Engineer: The target is a surface-adhesin protein E-like domain-containing protein from Neisseriales.

Target sequence: MTRWSALAAALLAAPPALAADWLVYEAGEALELAIDRDAVWRENGLVHFVNQERFAERRYDKRYNVRYAIRRSEGWADCGRYRYQLVSSSYHSASGRTLYATLFPLQSYNRSWQPVYEGSVADAMLTRVCELGRSAPNKKSPTP

Starting minibinder: SEQEKYYAQIGEFNPELDALLVELLRGDAAEKEKTKAKMVKVVREVRDYAKENGDKEGEKDAKILFRFLRHQ

Structure prediction before any mutation:
């Protein structure tokens, strides 16, 4: 008689509740860029997005005293004018645990729409966001 | 001015909202609703202060943040 028959059941624990669908659109040795396909939707003529930067070597942000491997940024793309506006960023460990987060609209330097220059990282991001947005769900703004 | 002091403080970061946002991103479903309610209250205070002082940009910022919070 053996006691090994139960091992497979323990490995089928419920998946993480907030799994994202990361679509990598640029990858290099130092930095990987992805868009969460589950966070792309249209609303009021804009495209919502969440961008992820994964760094091969941890970065340090002195302002928040945080050493992080992943930065996620949430924002809105105006694909007609080819510009974007960030709403928040969050800083994560390599395993994805949230270490710090901040909101941009209340920061004086980040109150306006950001232009996008050809060949920039933002250009690569917006190209993919706007491609995904053309077939994304159109959401009505939530009301009270 | 009072408005200038407030926005100067939050112009670099807002520690109260940042802490609540970290809590929001870490929390389970029950904790997320409670934390979101606290954040909505803070954003409402920012909106009301901006409105009292004729700060149109601050009112726009608050609208963006309300939209963000509604989707969390």
């Amino acid at each position: 008689m053996t006691r090994w028959s139960a091992l497979a059941a323990a490995l089928l624990a419920a998946p993480p509740a907030l799994a994202a669908d990361w679509l990598v659109y640029e990858a290099g040795e130092a930095l990987e860029l992805a868009i969460d396909r589950d966070a792309v939707w249209r609303e009021n003529g804009l495209v919502h997005f969440v961008n992820q930067e994964r760094f091969a070597e941890r970065r340090y942000d002195k302002r928040y005293n945080v050493r992080y491997a992943i930065r996620r940024s949430e924002g809105w793309a105006d694909c007609g004018r080819y510009r974007y506006q960030l709403v928040s960023s969050s800083y994560h460990s390599a395993s994805g645990r949230t270490l710090y987060a901040t909101l941009f609209p209340l920061q004086s330097y980040n109150r306006s729409w950001q232009p996008v220059y050809e060949g920039s990282v933002a250009d690569a991001m917006l190209t993919r966001v706007c491609e995904l947005g053309r077939s994304a769900p159109n959401k009505k703004s939530p009301t009270p | 001015s009072e408005q200038e002091k407030y926005y100067a403080q939050i112009g670099e970061f807002n520690p109260e909202l940042d802490a609540l946002l970290v809590e929001l991103l870490r929390g389970d479903a029950a904790e997320k609703e409670k934390t979101k309610a606290k954040m909505v209250k803070v954003v409402r205070e920012v909106r009301d202060y901006a409105k009292e002082n004729g700060d149109k940009e601050g009112e726009k910022d608050a609208k963006i943040l309300f939209r963000f919070l509604r989707h969390q």

Analyst: All structures and binding changes here are computational predictions, not measurements.

Engineer: The first candidate mutates the binder with Ile10Leu and Glu12Tyr in helix 1 and Lys32Ala in helix 2. What happens?

Analyst: Predicted binding is reduced, so the starting design remains our reference. Position 10 loses its packing against target Leu106, as does binder Leu65. Tyr12 reaches target Pro105, while position 32 stays outside the interface. Poorer coverage of the hydrophobic Leu106 may outweigh the new contacts.

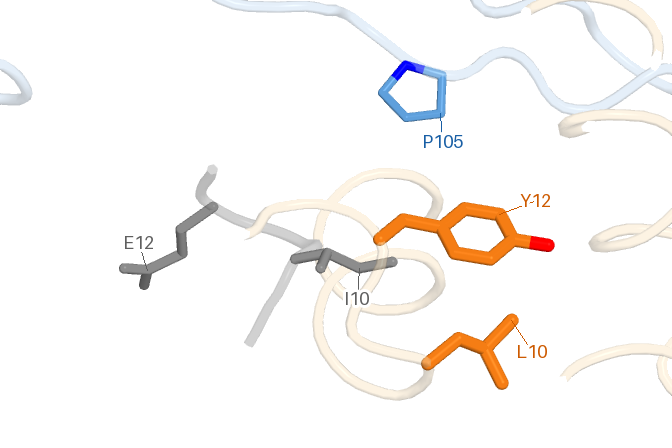
Glu12Tyr and Ile10Leu near target Pro105, with the old binder overlaid on the new pose, old side chains gray, new ones orange and target residues blue. Here and below, any dashes link polar atoms that lie close in one sampled model; a bond that most other predictions lack is treated as absent in the text.

Engineer: What about Gly11Ala and Phe13Ile, both in helix 1?

Analyst: Computed binding goes down sharply. In the reference, Gly11 grazes the target loop around Gln107 and Phe13 rests on target Tyr64. The candidate has no reliable placement, so crowding at 11 or loss of the ring at 13 are only possibilities.

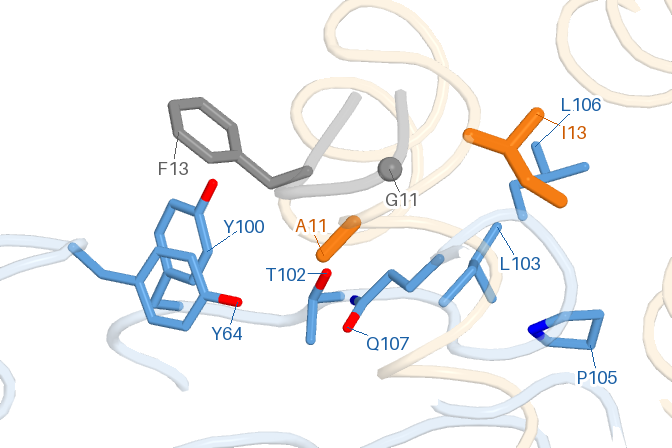
Gly11Ala and Phe13Ile laid onto the reference pose, near target Tyr64, Leu106 and Gln107.

Engineer: And one mutation per helix: Ile10Val, Met39Ser and Arg70Gln?

Analyst: The predicted effect is strongly negative, and the binding orientation becomes uncertain. Originally Ile10 meets target Leu106, Met39 brushes target Leu103, and Arg70 hydrogen-bonds to the target backbone at Pro142. Each replacement is smaller and might fall short of its partner.

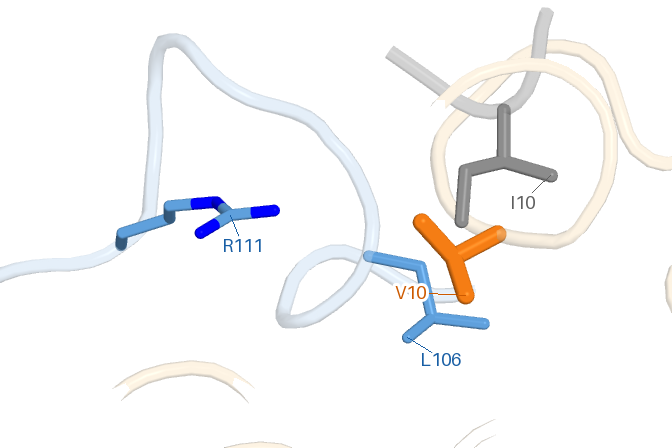
Ile10Val laid onto the reference pose, beside target Leu106 and Arg111.

Engineer: How do Asp18Gly and Arg26Gln fare in helix 1?

Analyst: They are expected to reduce affinity greatly, and no dependable complex emerges. Asp18 hydrogen-bonds to target Tyr100 and Thr102, and Arg26 to the backbone of target Thr98. Glycine has no side chain to bond with and tends to loosen helices, making it a plausible cause.

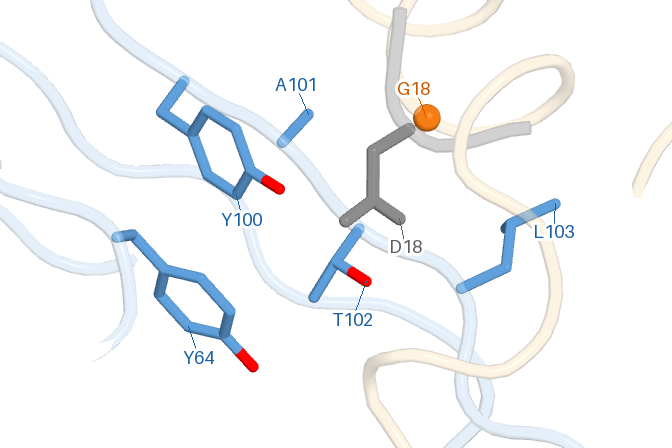
Asp18Gly with target Tyr100, Ala101, Thr102 and Leu103.

Engineer: Suppose Glu12Asn and Phe13Tyr come with Val46Tyr in helix 2.

Analyst: Predicted binding is essentially unchanged, and the reference stays. In a shifted pose, Asn12 settles against target Gln107. Position 13 exchanges packing on target Tyr64 for a faint touch on Tyr100, and position 46 leaves target Leu106. Gains and losses may cancel.

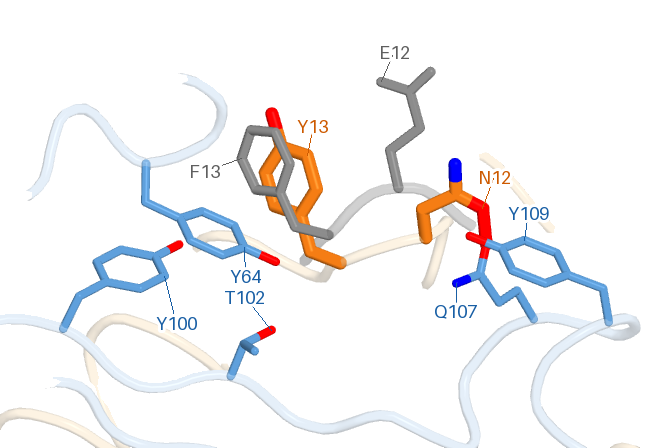
Glu12Asn and Phe13Tyr near target Tyr64, Tyr100 and Gln107.

Engineer: What does Asp18Asn with Val46Phe do?

Analyst: Computed binding goes up, making this the new reference. Asn18 keeps the hydrogen bonds to target Tyr100 and Thr102 and also bonds to the backbone of target Leu103. Unlike aspartate, its amide can donate as well as accept, which may suit this strand. Phe46 offers target Leu106 a larger hydrophobic side chain, though binder Ile10 now lies against target Gln107 instead of Leu106. Either mutation could supply the gain.

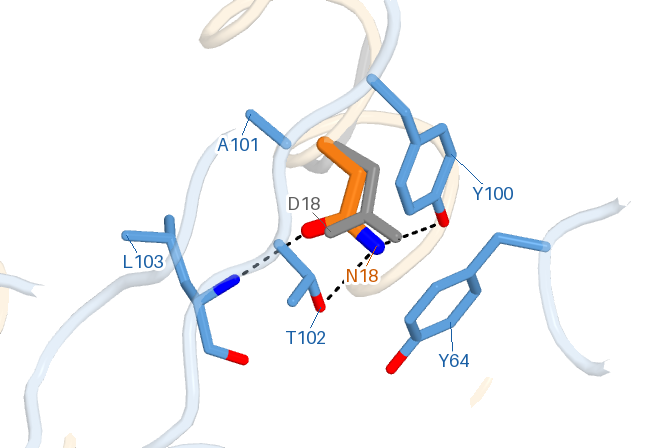
Asp18Asn beside target Tyr100, Thr102 and Leu103.

Engineer: From there, what about Leu21Ile in helix 1, with Asp61Asn and Arg70Lys in helix 3?

Analyst: Predicted binding is much reduced. Ile21 keeps target Ala101 but loses Leu103, perhaps because it branches closer to the backbone. Asn61 trades a salt bridge with target Arg111 for a hydrogen bond to the backbone of target Pro105. Closer packing of Lys70 on target Pro142 apparently cannot compensate.

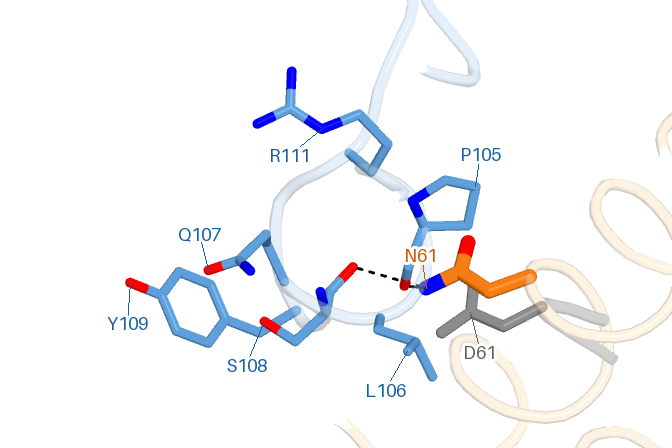
Asp61Asn near target Pro105 and Arg111.

Engineer: Next comes Arg26Glu, plus Ile64Leu and Arg67Met in helix 3.

Analyst: A large drop in affinity is expected. Glu26 removes a positive charge near target Arg97 and still bonds to target Thr98. Leu64 moves from target Val87 to Trp76 and Gln85, while Met67 retains target Trp76 and adds Glu43. These contacts do not readily explain the drop.

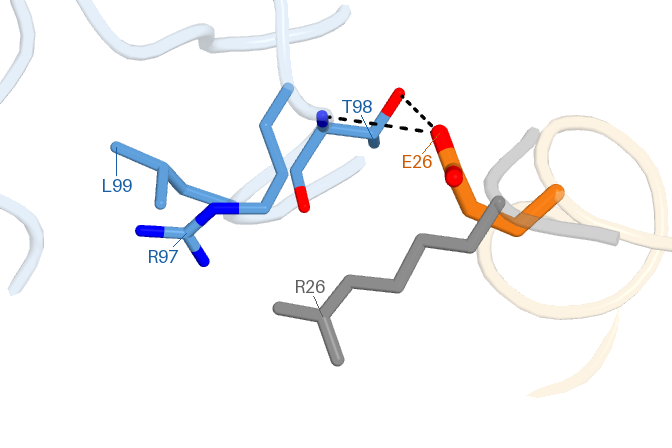
Arg26Glu with target Arg97, Thr98 and Leu99.

Engineer: How about Ile10Tyr, with Phe68Val and Arg70Asp in helix 3?

Analyst: Computed binding falls steeply, and the binder shifts. Phe68 spans target Glu74, Val87, Ser88 and Leu103, but valine misses the latter pair. Tyr10 and Asp70 make little or no contact. An underfilled site at 68 is a plausible contributor.

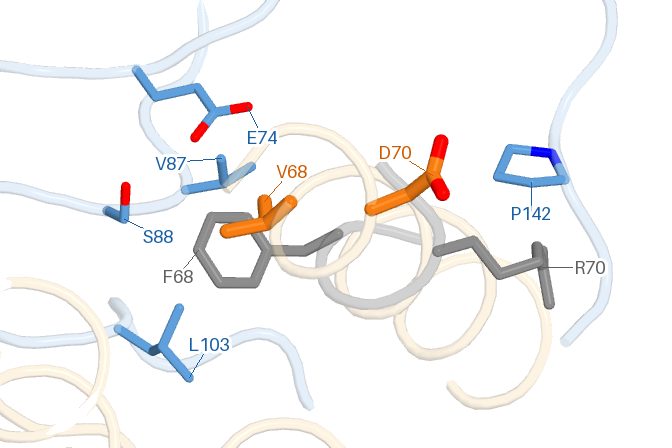
Phe68Val and Arg70Asp near target Glu74, Val87, Leu103 and Pro142.

Engineer: And Ile10Phe and Leu25Asn in helix 1, together with Arg70Lys?

Analyst: The predicted effect is heavily negative. Phe10 reaches target Leu106, Lys70 meets target Pro142, and Asn25 stays on target Thr98. However, binder Asn18 loses its bond to the target Leu103 backbone. That loss, or the added polarity at 25, may be costly.

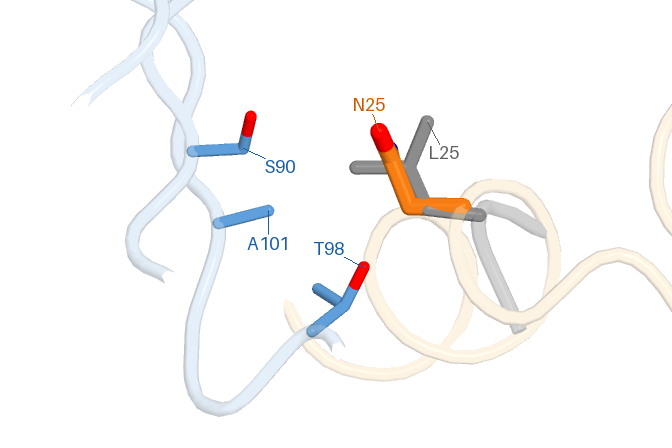
Leu25Asn with target Ser90, Thr98 and Ala101.

Engineer: What follows from Gly11Glu, Arg26His and Asp61Glu?

Analyst: Predicted binding is greatly reduced. Glu61 preserves the charge yet loses target Pro105 and the Arg111 salt bridge, suggesting that the longer side chain fits poorly. Glu11 gains packing on target Gln107, but His26 keeps only its backbone bond to target Thr98, and binder Asn18 stops bonding to target Thr102.

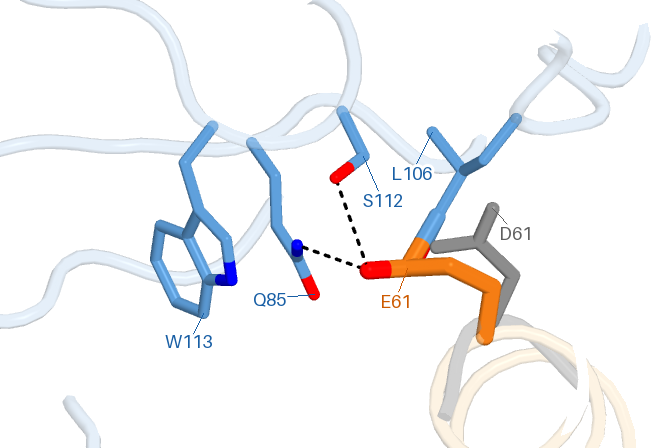
Asp61Glu near target Gln85, Leu106 and Trp113, with the old binder overlaid on the new pose.

Engineer: What about Leu21Phe and Leu65Phe, in helices 1 and 3?

Analyst: They are expected to reduce affinity substantially. Phe21 adds target Ser88 and Thr102 to its partners. Phe65 keeps target Leu103 but swaps Pro105 and Leu106 for Val87 and Phe104. The rings find plenty to touch, so leucine's shape may matter more than bulk.

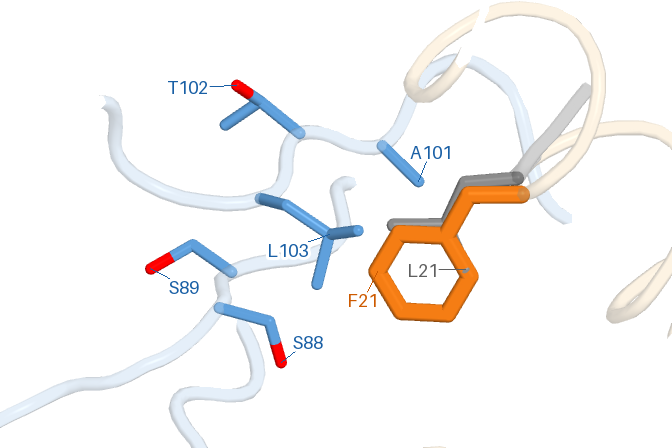
Leu21Phe among target Ser88, Ala101, Thr102 and Leu103.

Engineer: Consider Phe46Leu, Ile64Ala and Arg67Tyr.

Analyst: Computed binding goes far down. Leu46 only skims target Leu106, and Ala64 no longer reaches target Val87. Tyr67 hydrogen-bonds to target Glu43, but the binder moves and its Asp61 parts from target Arg111. Trimming the hydrophobic side chains probably contributes.

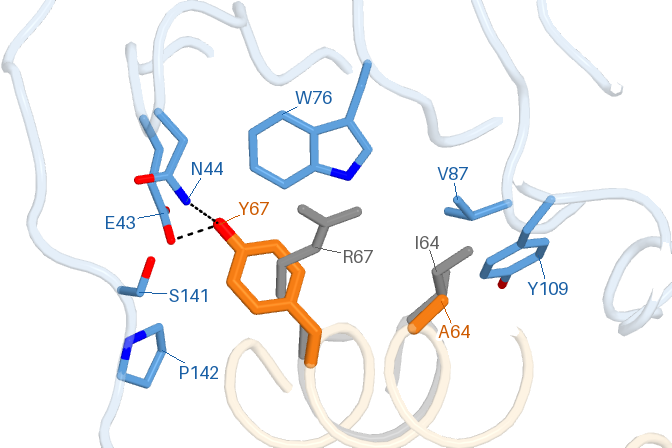
Arg67Tyr and Ile64Ala near target Glu43, Trp76 and Val87.

Engineer: How does a candidate with Asn18Ser, Leu25Lys and Phe68Trp compare?

Analyst: Its predicted binding is far weaker, with no trustworthy arrangement to inspect. Serine may be too short for Asn18's bonds to the target strand, lysine brings charge to where Leu25 meets target Thr98, and tryptophan might crowd the site around target Val87.

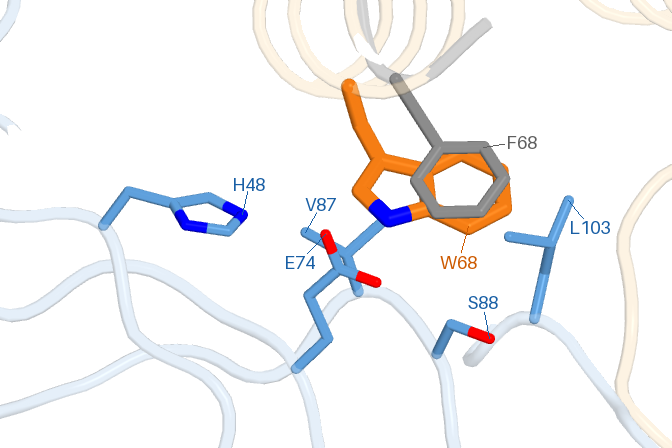
Phe68Trp with target Glu74, Val87, Ser88 and Leu103.

Engineer: And Ile10Leu paired with Leu25Gln?

Analyst: The predicted effect is negative. Gln25 adds a hydrogen bond to target Thr98, while position 10 leaves target Gln107. As the binder repositions, its Glu12 bonds to target Tyr64 and Thr102, but Asn18 loses the target Leu103 backbone. The new bonds seem not to repay the losses.

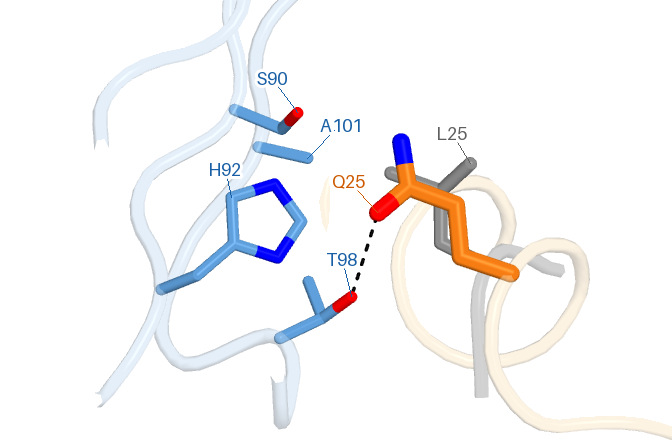
Leu25Gln near target Ser90, His92 and Thr98.

Engineer: What about Ile10Glu, Asn18Ala and, at the binder's C-terminus, Gln72Leu?

Analyst: Affinity is expected to fall sharply. Ala18 cannot make side-chain hydrogen bonds to the target strand, a likely cost, and Glu10 and Leu72 make only glancing contacts. The altered pose also breaks the salt bridge from binder Asp61 to target Arg111.

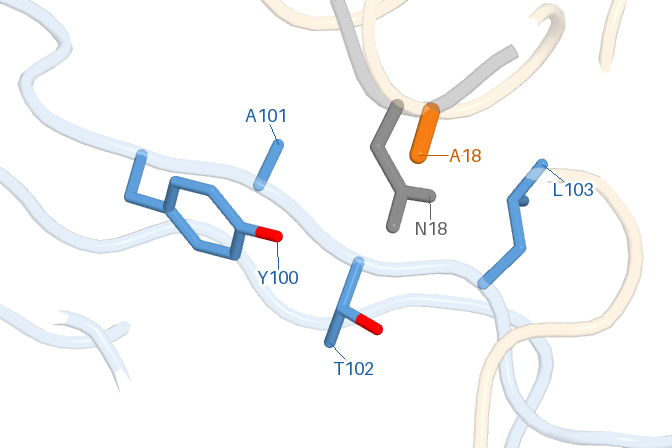
Asn18Ala beside target Tyr100, Ala101, Thr102 and Leu103.

Engineer: Take Ile10Gln, Leu65Met and Arg67Trp.

Analyst: Predicted binding is strongly reduced, again with a displaced binder. Trp67 keeps target Trp76 and bonds to target Glu43, but Gln10 leaves target Gln107. Met65, like phenylalanine before it, gives up target Pro105 and Leu106, hinting that leucine suits this loop better.

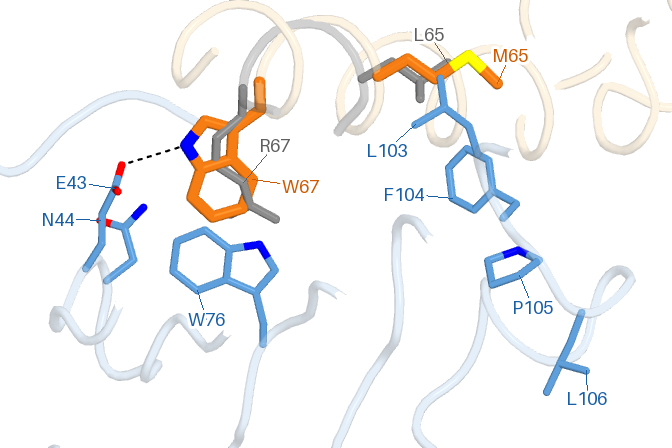
Arg67Trp and Leu65Met near target Glu43, Trp76, Pro105 and Leu106.

Engineer: How about Lys56Glu and Asp61Ser in helix 3, with Gln72Lys?

Analyst: The predicted effect is positive, and this candidate becomes the reference. Ser61 replaces the salt bridge to target Arg111 with a hydrogen bond and also bonds to the target Pro105 backbone, so a small polar group appears sufficient. Lys72 forms a salt bridge with target Glu74, which glutamine only grazes. Position 56 has no persistent contact either way. The individual contributions remain unresolved.

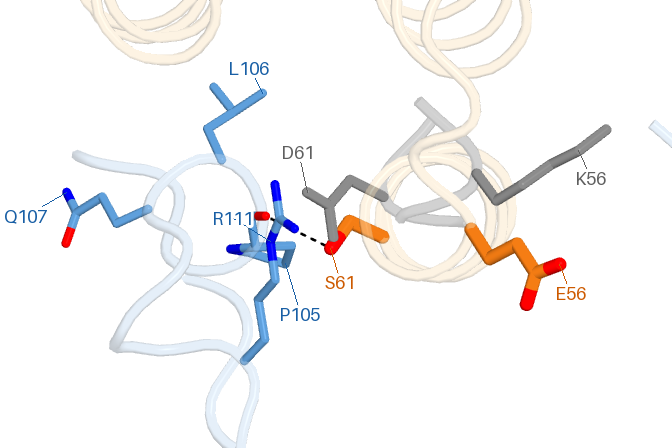
Asp61Ser and Lys56Glu with target Pro105, Leu106, Gln107 and Arg111.

Engineer: And Asn14Gln in helix 1, with Thr35Val and Ala50Val in helix 2?

Analyst: They are expected to enhance affinity, and all are kept. Gln14 retains target Leu106 and, probably through its longer reach, hydrogen-bonds to target Thr102 and the Leu103 backbone. Positions 35 and 50 remain off the interface, though indirect effects are possible. Elsewhere, binder Val22 gains target Thr98, and binder Glu57 bonds through its backbone to target Arg111.

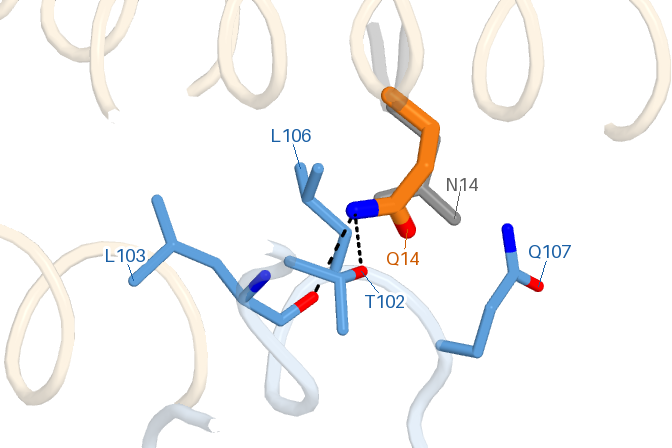
Asn14Gln beside target Thr102, Leu103 and Leu106.

Engineer: Which design is best overall?

Analyst: That latest candidate, whose predicted binding is greatly improved over the start. It carries Asn14Gln, Asp18Asn, Thr35Val, Val46Phe, Ala50Val, Lys56Glu, Asp61Ser and Gln72Lys.

Final sequence: SEQEKYYAQIGEFQPELNALLVELLRGDAAEKEKVKAKMVKVVREFRDYVKENGDEEGEKSAKILFRFLRHK

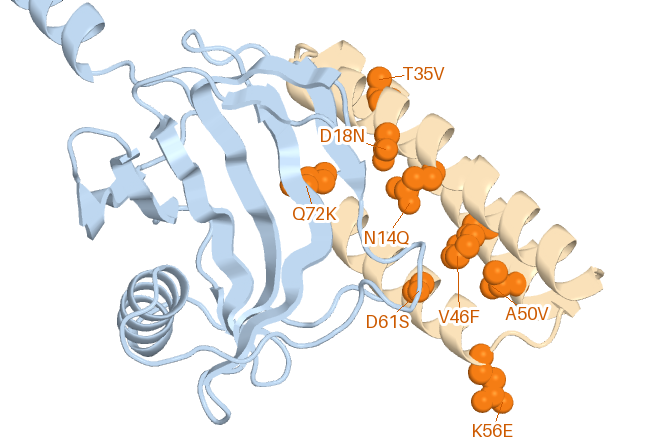
The final complex, with the target pale blue, the binder pale orange and side chains that differ from the start as orange spheres.

Engineer: So what does this target want from a binder?

Analyst: The predictions favor amides at binder positions 14 and 18, hydrogen-bonding along the target strand from Tyr100 to Leu103. They also favor well-fitted hydrophobic side chains: binder Leu21, Leu65 and Phe68 around target Leu103, Phe46 and Leu65 on target Leu106, Ile64 on target Val87, and Leu25 on target Thr98. The preferred design adds a small polar residue at 61, by target Pro105 and Arg111, and a positive charge at 72, facing target Glu74.

They disfavor candidates that shorten 18 or 64, resize 68, replace the leucines at 21 and 65, make 25 polar or lengthen 61. Because mutations come in groups, each preference is an inference. Overall, the predictions favor adding polar bonds while preserving the central packing and the existing bonds to the target strand.